# Tuning a nanobody against an RNase H domain protein

Our target is an RNase H type-1 domain-containing protein from Companilactobacillus: MIKLYTDAGLNSNLNLAATAYVIKYNDQTINRVQPQNPTDNHYLEFLALKLALDELLEHNWNSDILFIHSDSKILTDSIDKKYSKHYQTILDDILKQLTNFPSYFVKHIADKDNRSAHSLVHHELIKLRK

Our starting binder is a 125-residue nanobody: QVQLVESGGGSVQAGGSLRLSCAASGSISSIILLGWFRQAPGKEREGVAALNLERGSAYYANSVKGRFTVSLDNAKNTVYLQMNSLKPEDTALYYCAAIEYRRTRGTTSNFEIYWGQGTQVTVSA

This is the structural model for those sequences.
Amino acid sequence: MIKLYTDAGLNSNLNLAATAYVIKYNDQTINRVQPQNPTDNHYLEFLALKLALDELLEHNWNSDILFIHSDSKILTDSIDKKYSKHYQTILDDILKQLTNFPSYFVKHIADKDNRSAHSLVHHELIKLRK
Amino acid sequence: QVQLVESGGGSVQAGGSLRLSCAASGSISSIILLGWFRQAPGKEREGVAALNLERGSAYYANSVKGRFTVSLDNAKNTVYLQMNSLKPEDTALYYCAAIEYRRTRGTTSNFEIYWGQGTQVTVSA
């Protein structure tokens, strides 16, 4: 089973943004965090998932069941409905990537249950304030 | 509420076979995946084989493809794992799992996992 946790953060006052994801698979943990161009926080949540799926597919880690966890209700609802009023273009990219997996499941989780990905974003935003 | 009752674990020599059974009961109408996971000492729980009941397809871990077969008896709501050509590295605690897709007001992208108690499979060299 592939466990995926994604998060994003935006400090609009300082024009700082980051995306992060944690992948757990085959007794390995991959932690990624990336500075991003500041944009709206909902788009950044979609971007975090898209970047995580890019890495999974680059590793050919698409032969197992994928369990996606996000604290973004907009993201999780959009994937289930295959529709987003404001984010359809990036959603379509995500949906295309997900067709490469035998099965995938998306869960909306509370912020407290997403601490690993949240900490990566938090530390990156602090680092970028320089 | 979903209950899972496992059976069929035991000890076997390498090259041998075992058949695991898992009877599912309770509120099973929303189950979308039914199958088997395993956990060896000091390792994370991994997927072994499962049936995607929405797509009608089977998943197999690469390490078990061609050796293990997952199947379902709809009349008994029982999933089976036929394990052939067993290897010492197949030694683990095997869990039956059911994934329920839950629809709640304002969200349709949620799942819950129900676990059985686990059954030990030990393969000696």
């Amino acid at each position: 089973m592939i466990k995926l946790y994604t998060d994003a953060g935006l400090n609009s006052n300082l024009n700082l943004a980051a995306t992060a994801y944690v992948i757990k698979y085959n007794d390995q943990t991959i932690n990624r965090v990336q500075p991003q161009n500041p944009t709206d926080n909902h788009y950044l949540e979609f971007l975090a998932l898209k970047l995580a799926l890019d890495e999974l597919l680059e590793h050919n880690w698409n032969s197992d069941i994928l369990f996606i966890h996000s604290d973004s209700k907009i993201l999780t609802d959009s994937i289930d409905k295959k529709y987003s009023k404001h984010y359809q273009t990036i959603l379509d990219d995500i949906l295309k990537q997900l067709t490469n997996f035998p099965s995938y499941f998306v869960k909306h989780i509370a912020d407290k249950d997403n601490r690993s990905a949240h900490s990566l974003v938090h530390h990156e935003l602090i680092k970028l304030r320089k | 509420q979903v209950q899972l009752v496992e059976s069929g674990g035991g000890s076997v020599q390498a090259g041998g076979s075992l058949r695991l059974s898992c009877a599912a009961s309770g509120s099973i109408s929303s189950i979308i995946l039914l199958g088997w996971f395993r956990q060896a000492p000091g390792k994370e729980r991994e997927g072994v084989a499962a049936l995607n009941l929405e797509r009608g397809s089977a998943y197999y871990a690469n390490s078990v493809k061609g050796r293990f077969t997952v199947s379902l008896d709809n009349a008994k709501n029982t999933v089976y794992l036929q394990m052939n050509s067993l290897k010492p590295e197949d030694t683990a605690l095997y869990y039956c799992a059911a994934i329920e897709y839950r629809r709640t007001r304002g969200t349709t992208s949620n799942f819950e996992i129900y676990w059985g108690q686990g059954t030990q499979v030990t393969v000696s060299a």

Numbering runs sequentially along each chain, without an antibody scheme. Every structure and binding outcome here is computed rather than measured.

Let's look at the site. The target's strands present F67 and F105, which the binder covers with I32 and L33 from CDR1 and I99, F111 and I113 from CDR3. On one side, CDR2 hydrogen-bonds to target D64 and S103. On the other, CDR3 reaches a target helix carrying K73 and D80.

## S109L and F111Y

Introducing S109L and F111Y into CDR3 increases predicted affinity. The serine rested against target T76; leucine also reaches D80 and V106, and its backbone hydrogen-bonds to that of target H108. Binder Y111 keeps a ring against target F67 and F105, and trades a backbone hydrogen bond to K107 for a bond to H69, plausibly through its new hydroxyl. Either mutation could be responsible, and both go into the running best.

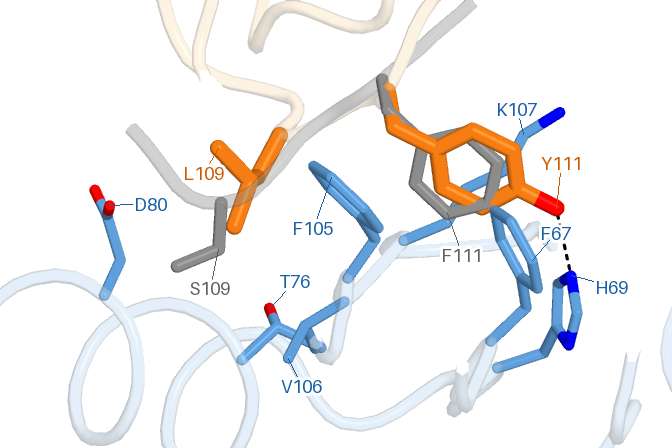
F111Y and S109L near target F67, H69, T76, D80 and F105, with old side chains gray, new ones orange and target residues blue. The close-ups each come from a single predicted structure, whose polar contacts are dashed; some don't hold up in repeat predictions, and the text doesn't count them.

## L109F and I113F

Relative to the running best, L109F with I113F is predicted to be highly detrimental. The nanobody sits differently: its residue 109 now meets target Y5, H69 and I109, while its residue 113 leaves target F67 for M1. Perhaps the original arrangement cannot accommodate the larger rings. We keep neither.

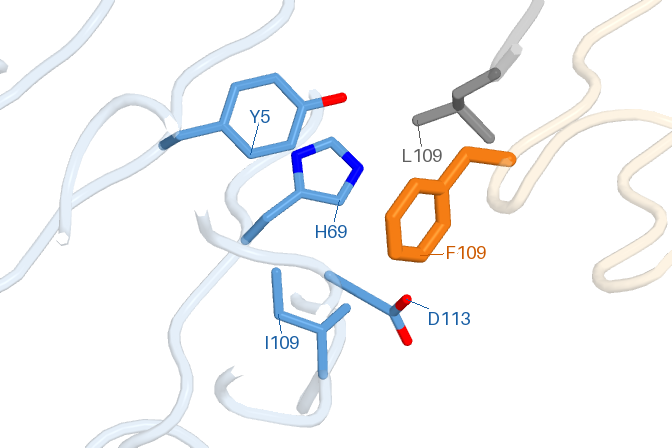
L109F near target Y5, H69, I109 and D113, with the old binder laid onto the new pose.

## I99V and Y111I

Our note on I99V with Y111I reads: predicted to be a much worse binder. Both original residues lie against target F67 and F105. The mutant cannot be placed reliably, so we have no new contacts to inspect. Valine is shorter, and isoleucine lacks tyrosine's ring and hydroxyl, so the pair probably covers this aromatic patch poorly. The running best stands.

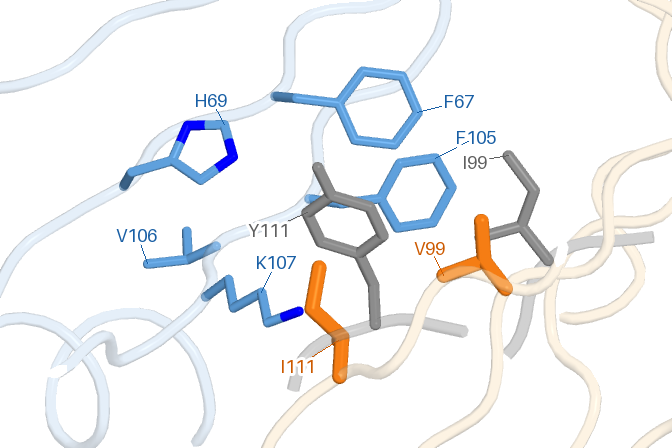
Y111I and I99V with target F67, H69 and F105 to K107.

## R55P and Y101G

In the R55P and Y101G mutant, modelled recognition of the target is poorer. In the running best, R55 of CDR2 hydrogen-bonds to the target backbone at F101 and P102. Binder Y101 lies against target F105 and V106 and bonds to the latter's backbone. Neither replacement holds a lasting contact, and binder R103 loses its salt bridges to target D77 and D80. New contacts from binder T108 and L109 apparently cannot compensate, so we drop the pair.

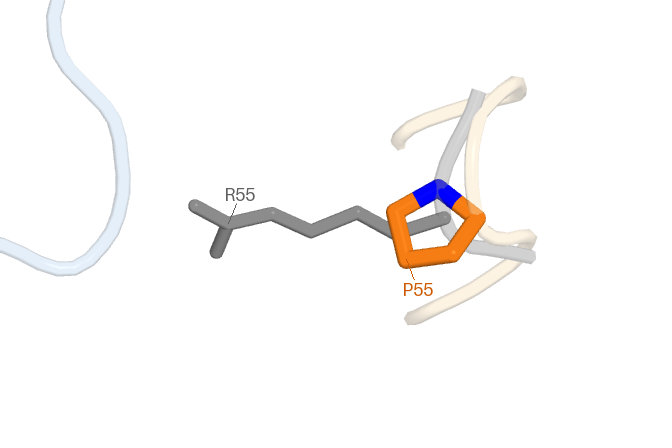
R55P, with the old binder laid onto the new pose.

## T107E and L109T

With T107E and L109T in place, predicted binding is stronger than for the running best. Binder position 107 only grazes the target before and after. At 109, threonine hydrogen-bonds to target D80, a carboxylate that plausibly prefers a hydroxyl to leucine's hydrocarbon.

Nearby, binder N110 gains a hydrogen bond to the backbone of target H108, and binder Y111 pairs backbone to backbone with target V106. These gains may outweigh the loss of binder R103's salt bridges and R55's bond to target F101. Both mutations carry forward.

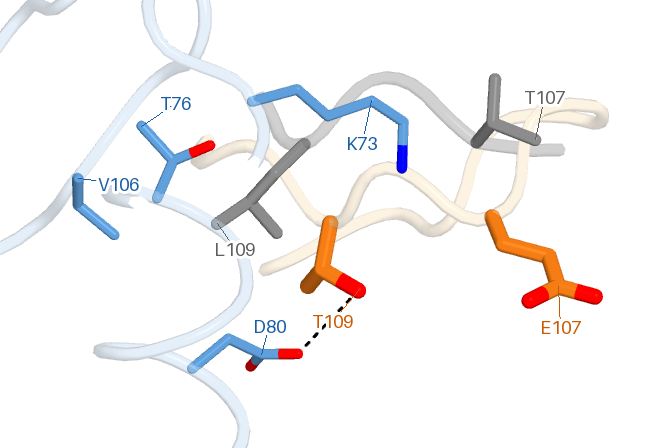
L109T and T107E with target K73, T76, D80 and V106.

## Y101R and N110S

So here's the deal with Y101R and N110S: we expect far weaker binding. Both original CDR3 residues hydrogen-bond to the same target strand, at V106 and H108 respectively. No dependable complex emerges for the mutant. Arginine may be a poor substitute for a ring against target F105, and serine may be too short. Neither stays.

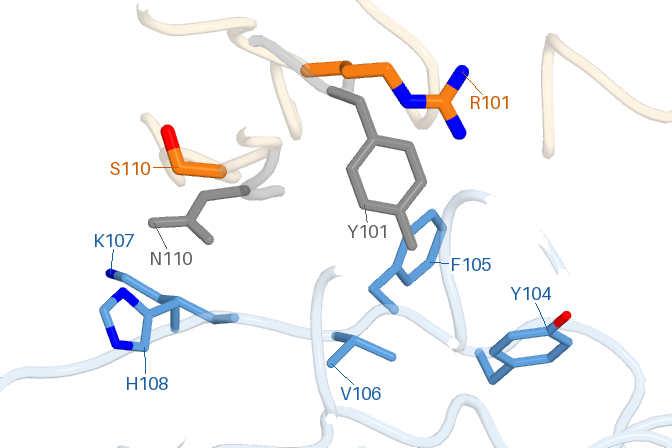
Y101R and N110S along target Y104 to H108.

## I99V and Y111F

Introducing I99V and Y111F sharply decreases predicted affinity. Binder V99 still touches target F105 but no longer reaches F67. Binder F111 stays on the aromatic patch, without the hydrogen bonds to target H69 and V106. Removing just a methyl and a hydroxyl seems costly here, despite a new contact between binder W115 and target M1. We keep the running best.

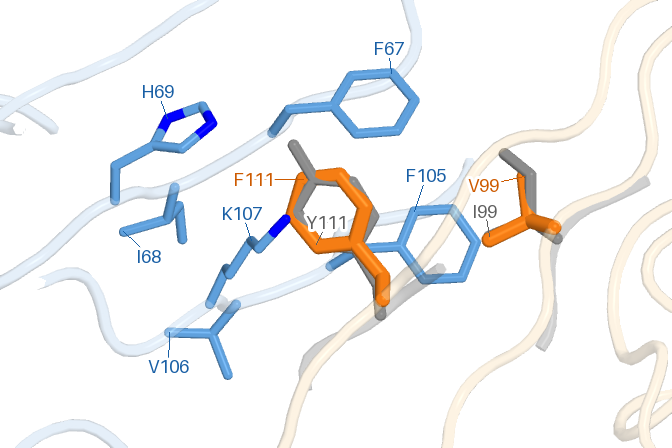
Y111F and I99V with target F67, H69, F105 and V106.

## I32M and Y111F

I32M with Y111F is predicted to be detrimental relative to the running best. In CDR1, methionine touches target F105 as isoleucine did. Binder position 111 again loses its bonds to target H69 and V106, although its backbone now bonds to target K107, which also gains a salt bridge with binder E112. The missing hydroxyl is a reasonable suspect, but it is not tested alone. We discard both mutations.

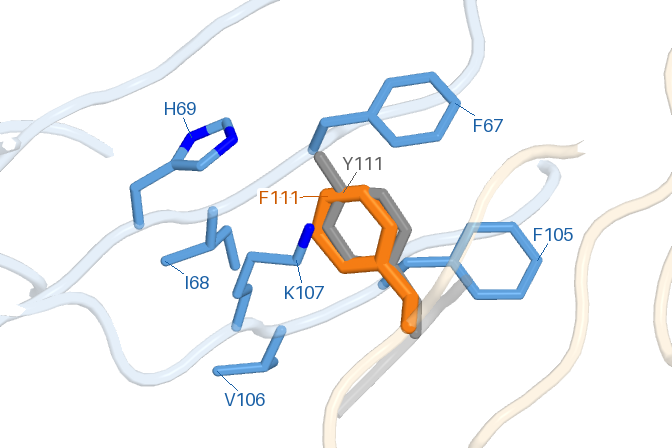
Y111F with target F67, H69, F105 and K107.

## E107G and T108M

Our note on E107G with T108M reads: predicted to be a better binder. The glutamate only brushed target D77, and glycine makes no lasting contact, so the change may relieve repulsion between acids. Methionine keeps threonine's contact with target H108 and extends to K73, whose long hydrocarbon stem suits a flexible nonpolar partner. We cannot divide the credit, and both join the running best.

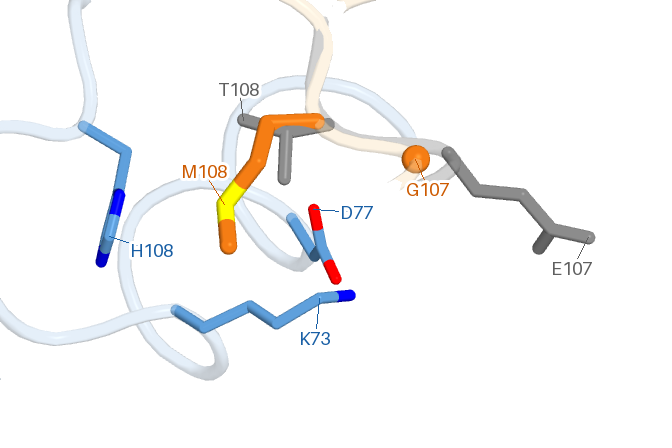
T108M and E107G with target K73, D77 and H108.

## Y101R and T104G

In the Y101R and T104G mutant, computed recognition is far poorer. Tyrosine's contact with target F105 and bond to V106 give way to an arginine that merely skims target D80. Binder Y111 also loses its backbone pairing. Binder position 104 has no persistent contact either way, though glycine could loosen the loop. Neither is kept.

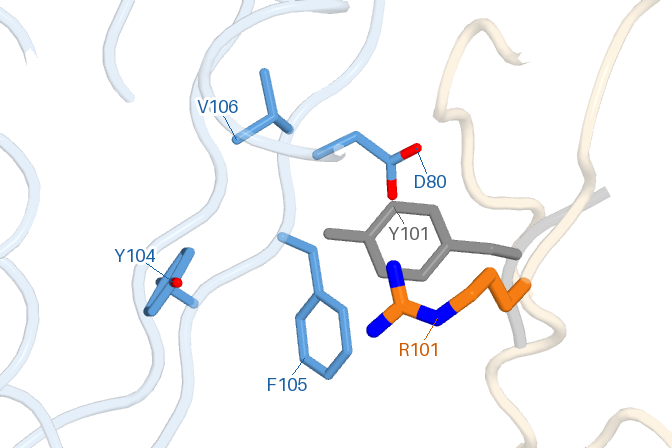
Y101R with target D80 and Y104 to V106.

## Y101R and N110S, alongside G107 and M108

With Y101R and N110S in the updated loop, predicted binding is far weaker than for the running best. The original residues line the target strand at F105 to H108, and the mutant again finds no trustworthy placement. Binder G107 and M108 apparently cannot rescue this pair, so we set it aside.

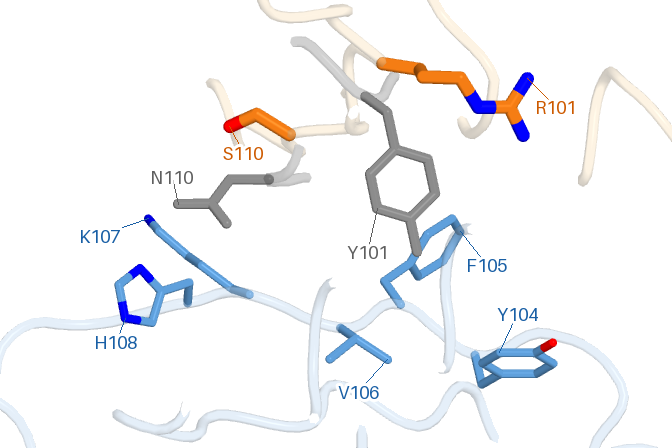
N110S and Y101R along target Y104 to H108.

## T104G and N110S

Here's the deal with T104G and N110S: the mutant is predicted to bind worse. Asparagine lay against target K107 and H108 and bonded to the latter's backbone; serine only grazes V106 and K107. Binder Y111 loses its hold on target V106, and binder M108 leaves target K73.

Previously unengaged, binder position 104 now bonds through its backbone to target D80, which also forms a salt bridge with binder R103. These helix contacts seem a poor exchange for the strand, and the running best stands.

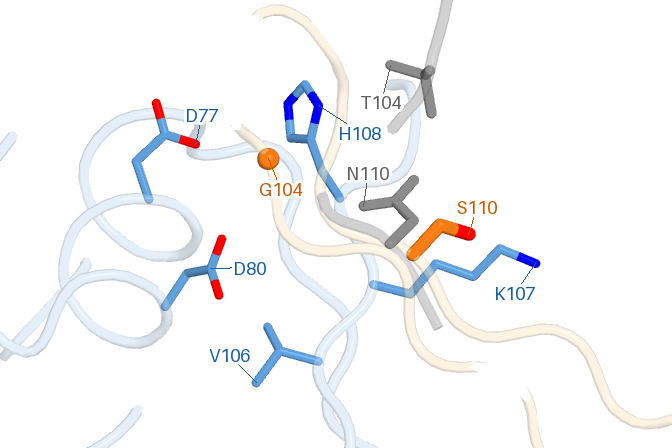
N110S and T104G with target D77, D80 and V106 to H108.

## A58E and Y101R

Introducing A58E and Y101R greatly decreases predicted affinity. A58, in CDR2, has no stable target contact, whereas binder Y101 engages target F105 and V106. The mutant's placement is too uncertain to interpret. Losing tyrosine fits the earlier results, but the added acid could matter too. We retain neither.

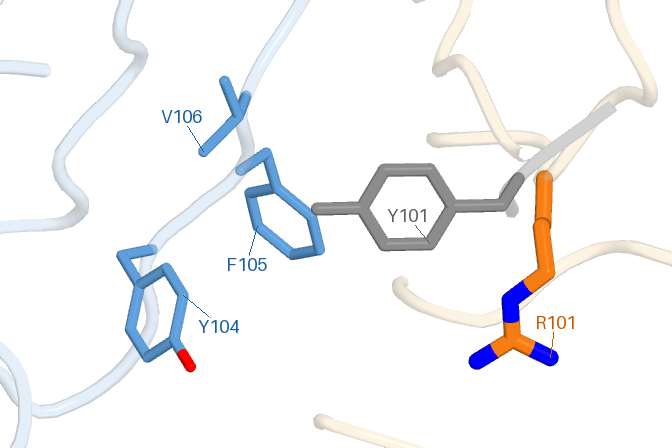
Y101R with target Y104, F105 and V106.

## L33M and Y101F

L33M with Y101F is expected to be very detrimental relative to the running best. Binder L33 sits against target I65 and F105, and binder Y101 shares F105. The mutant yields no reliable complex even though the ring survives. The tyrosine hydroxyl, leucine's branched shape or both may matter, and both original residues stay.

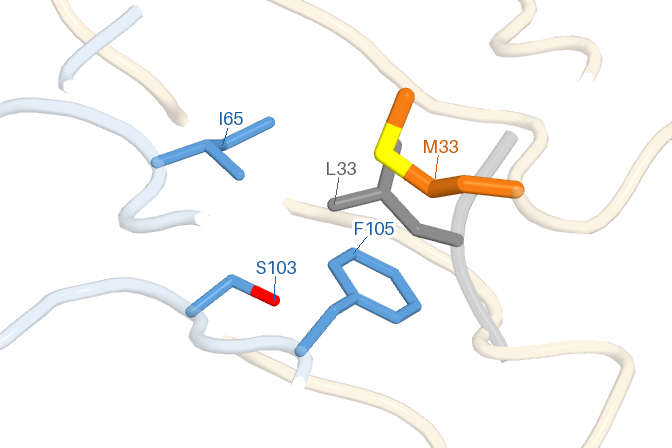
L33M with target I65, S103 and F105.

## Y59F and N110V

Our note on Y59F with N110V reads: a much worse binder, by prediction. In CDR2, phenylalanine still touches target D64, I65 and P102 but cannot hydrogen-bond to D64. Valine keeps target K107 and loses H108, while binder Y101 and Y111 lose their bonds to target V106. Nonpolar contact alone seems insufficient, and we drop the pair.

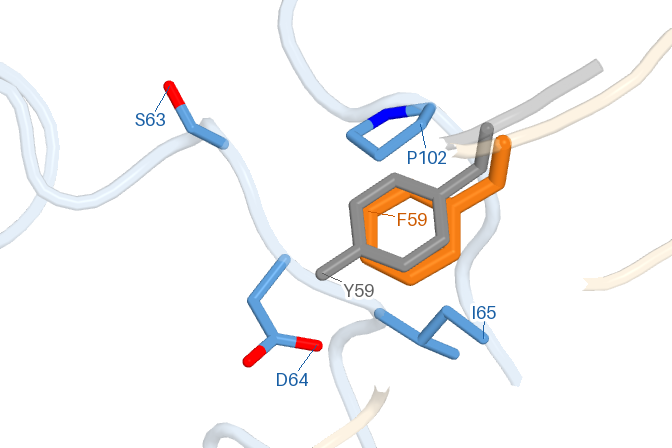
Y59F with target S63, D64, I65 and P102.

## Y59L and Y111F

In the Y59L and Y111F mutant, modelled recognition is far poorer. Leucine retains target I65 and P102 but loses D64 entirely. Binder F111 again lacks the bonds to target H69 and V106. A salt bridge from binder E112 to target K107 apparently cannot make up the difference, so neither mutation is kept.

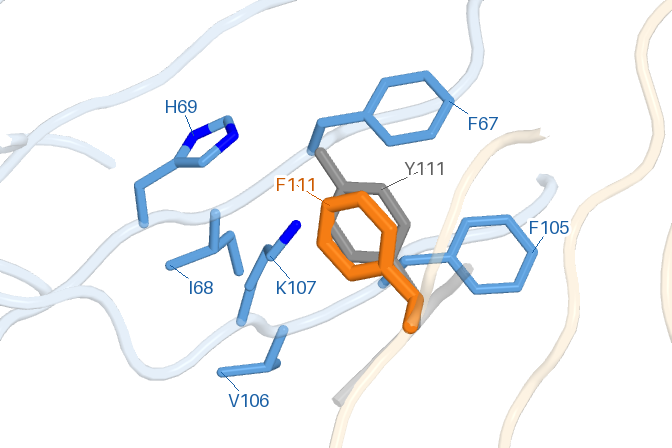
Y111F with target F67, H69, F105 and V106.

## What this target wants

The overall best design carries T107G, T108M, S109T and F111Y: QVQLVESGGGSVQAGGSLRLSCAASGSISSIILLGWFRQAPGKEREGVAALNLERGSAYYANSVKGRFTVSLDNAKNTVYLQMNSLKPEDTALYYCAAIEYRRTRGGMTNYEIYWGQGTQVTVSA

It is predicted to bind far better than the starting design, and its interface is modelled with confidence.

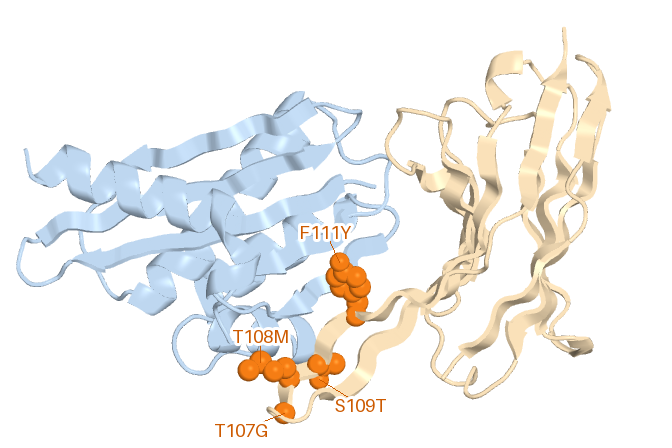
The whole final complex, with the target pale blue, the binder pale orange and side chains that differ from the start as orange spheres.

Because mutations come in pairs, our lessons about single positions are inferences. The predictions favor hydrophobic cover over target F67 and F105, supplied by binder I32, L33, I99 and I113. Around it, they favor residues that combine close contact with hydrogen bonding: binder Y111 to target H69 and V106, Y101 to the backbone of target V106, N110 to that of target H108, and Y59 to target D64. Toward the helix, they favor glycine at binder 107, a long nonpolar side chain at 108 and a small polar one at 109.

They disfavor the tested combinations that strip hydroxyls from those tyrosines, put arginine or glycine at binder 101, shorten I99, replace N110 or place rings at both 109 and 113. Above all, the predictions favor keeping the hydrogen bonds along the target strand, even over gaining a salt bridge nearby.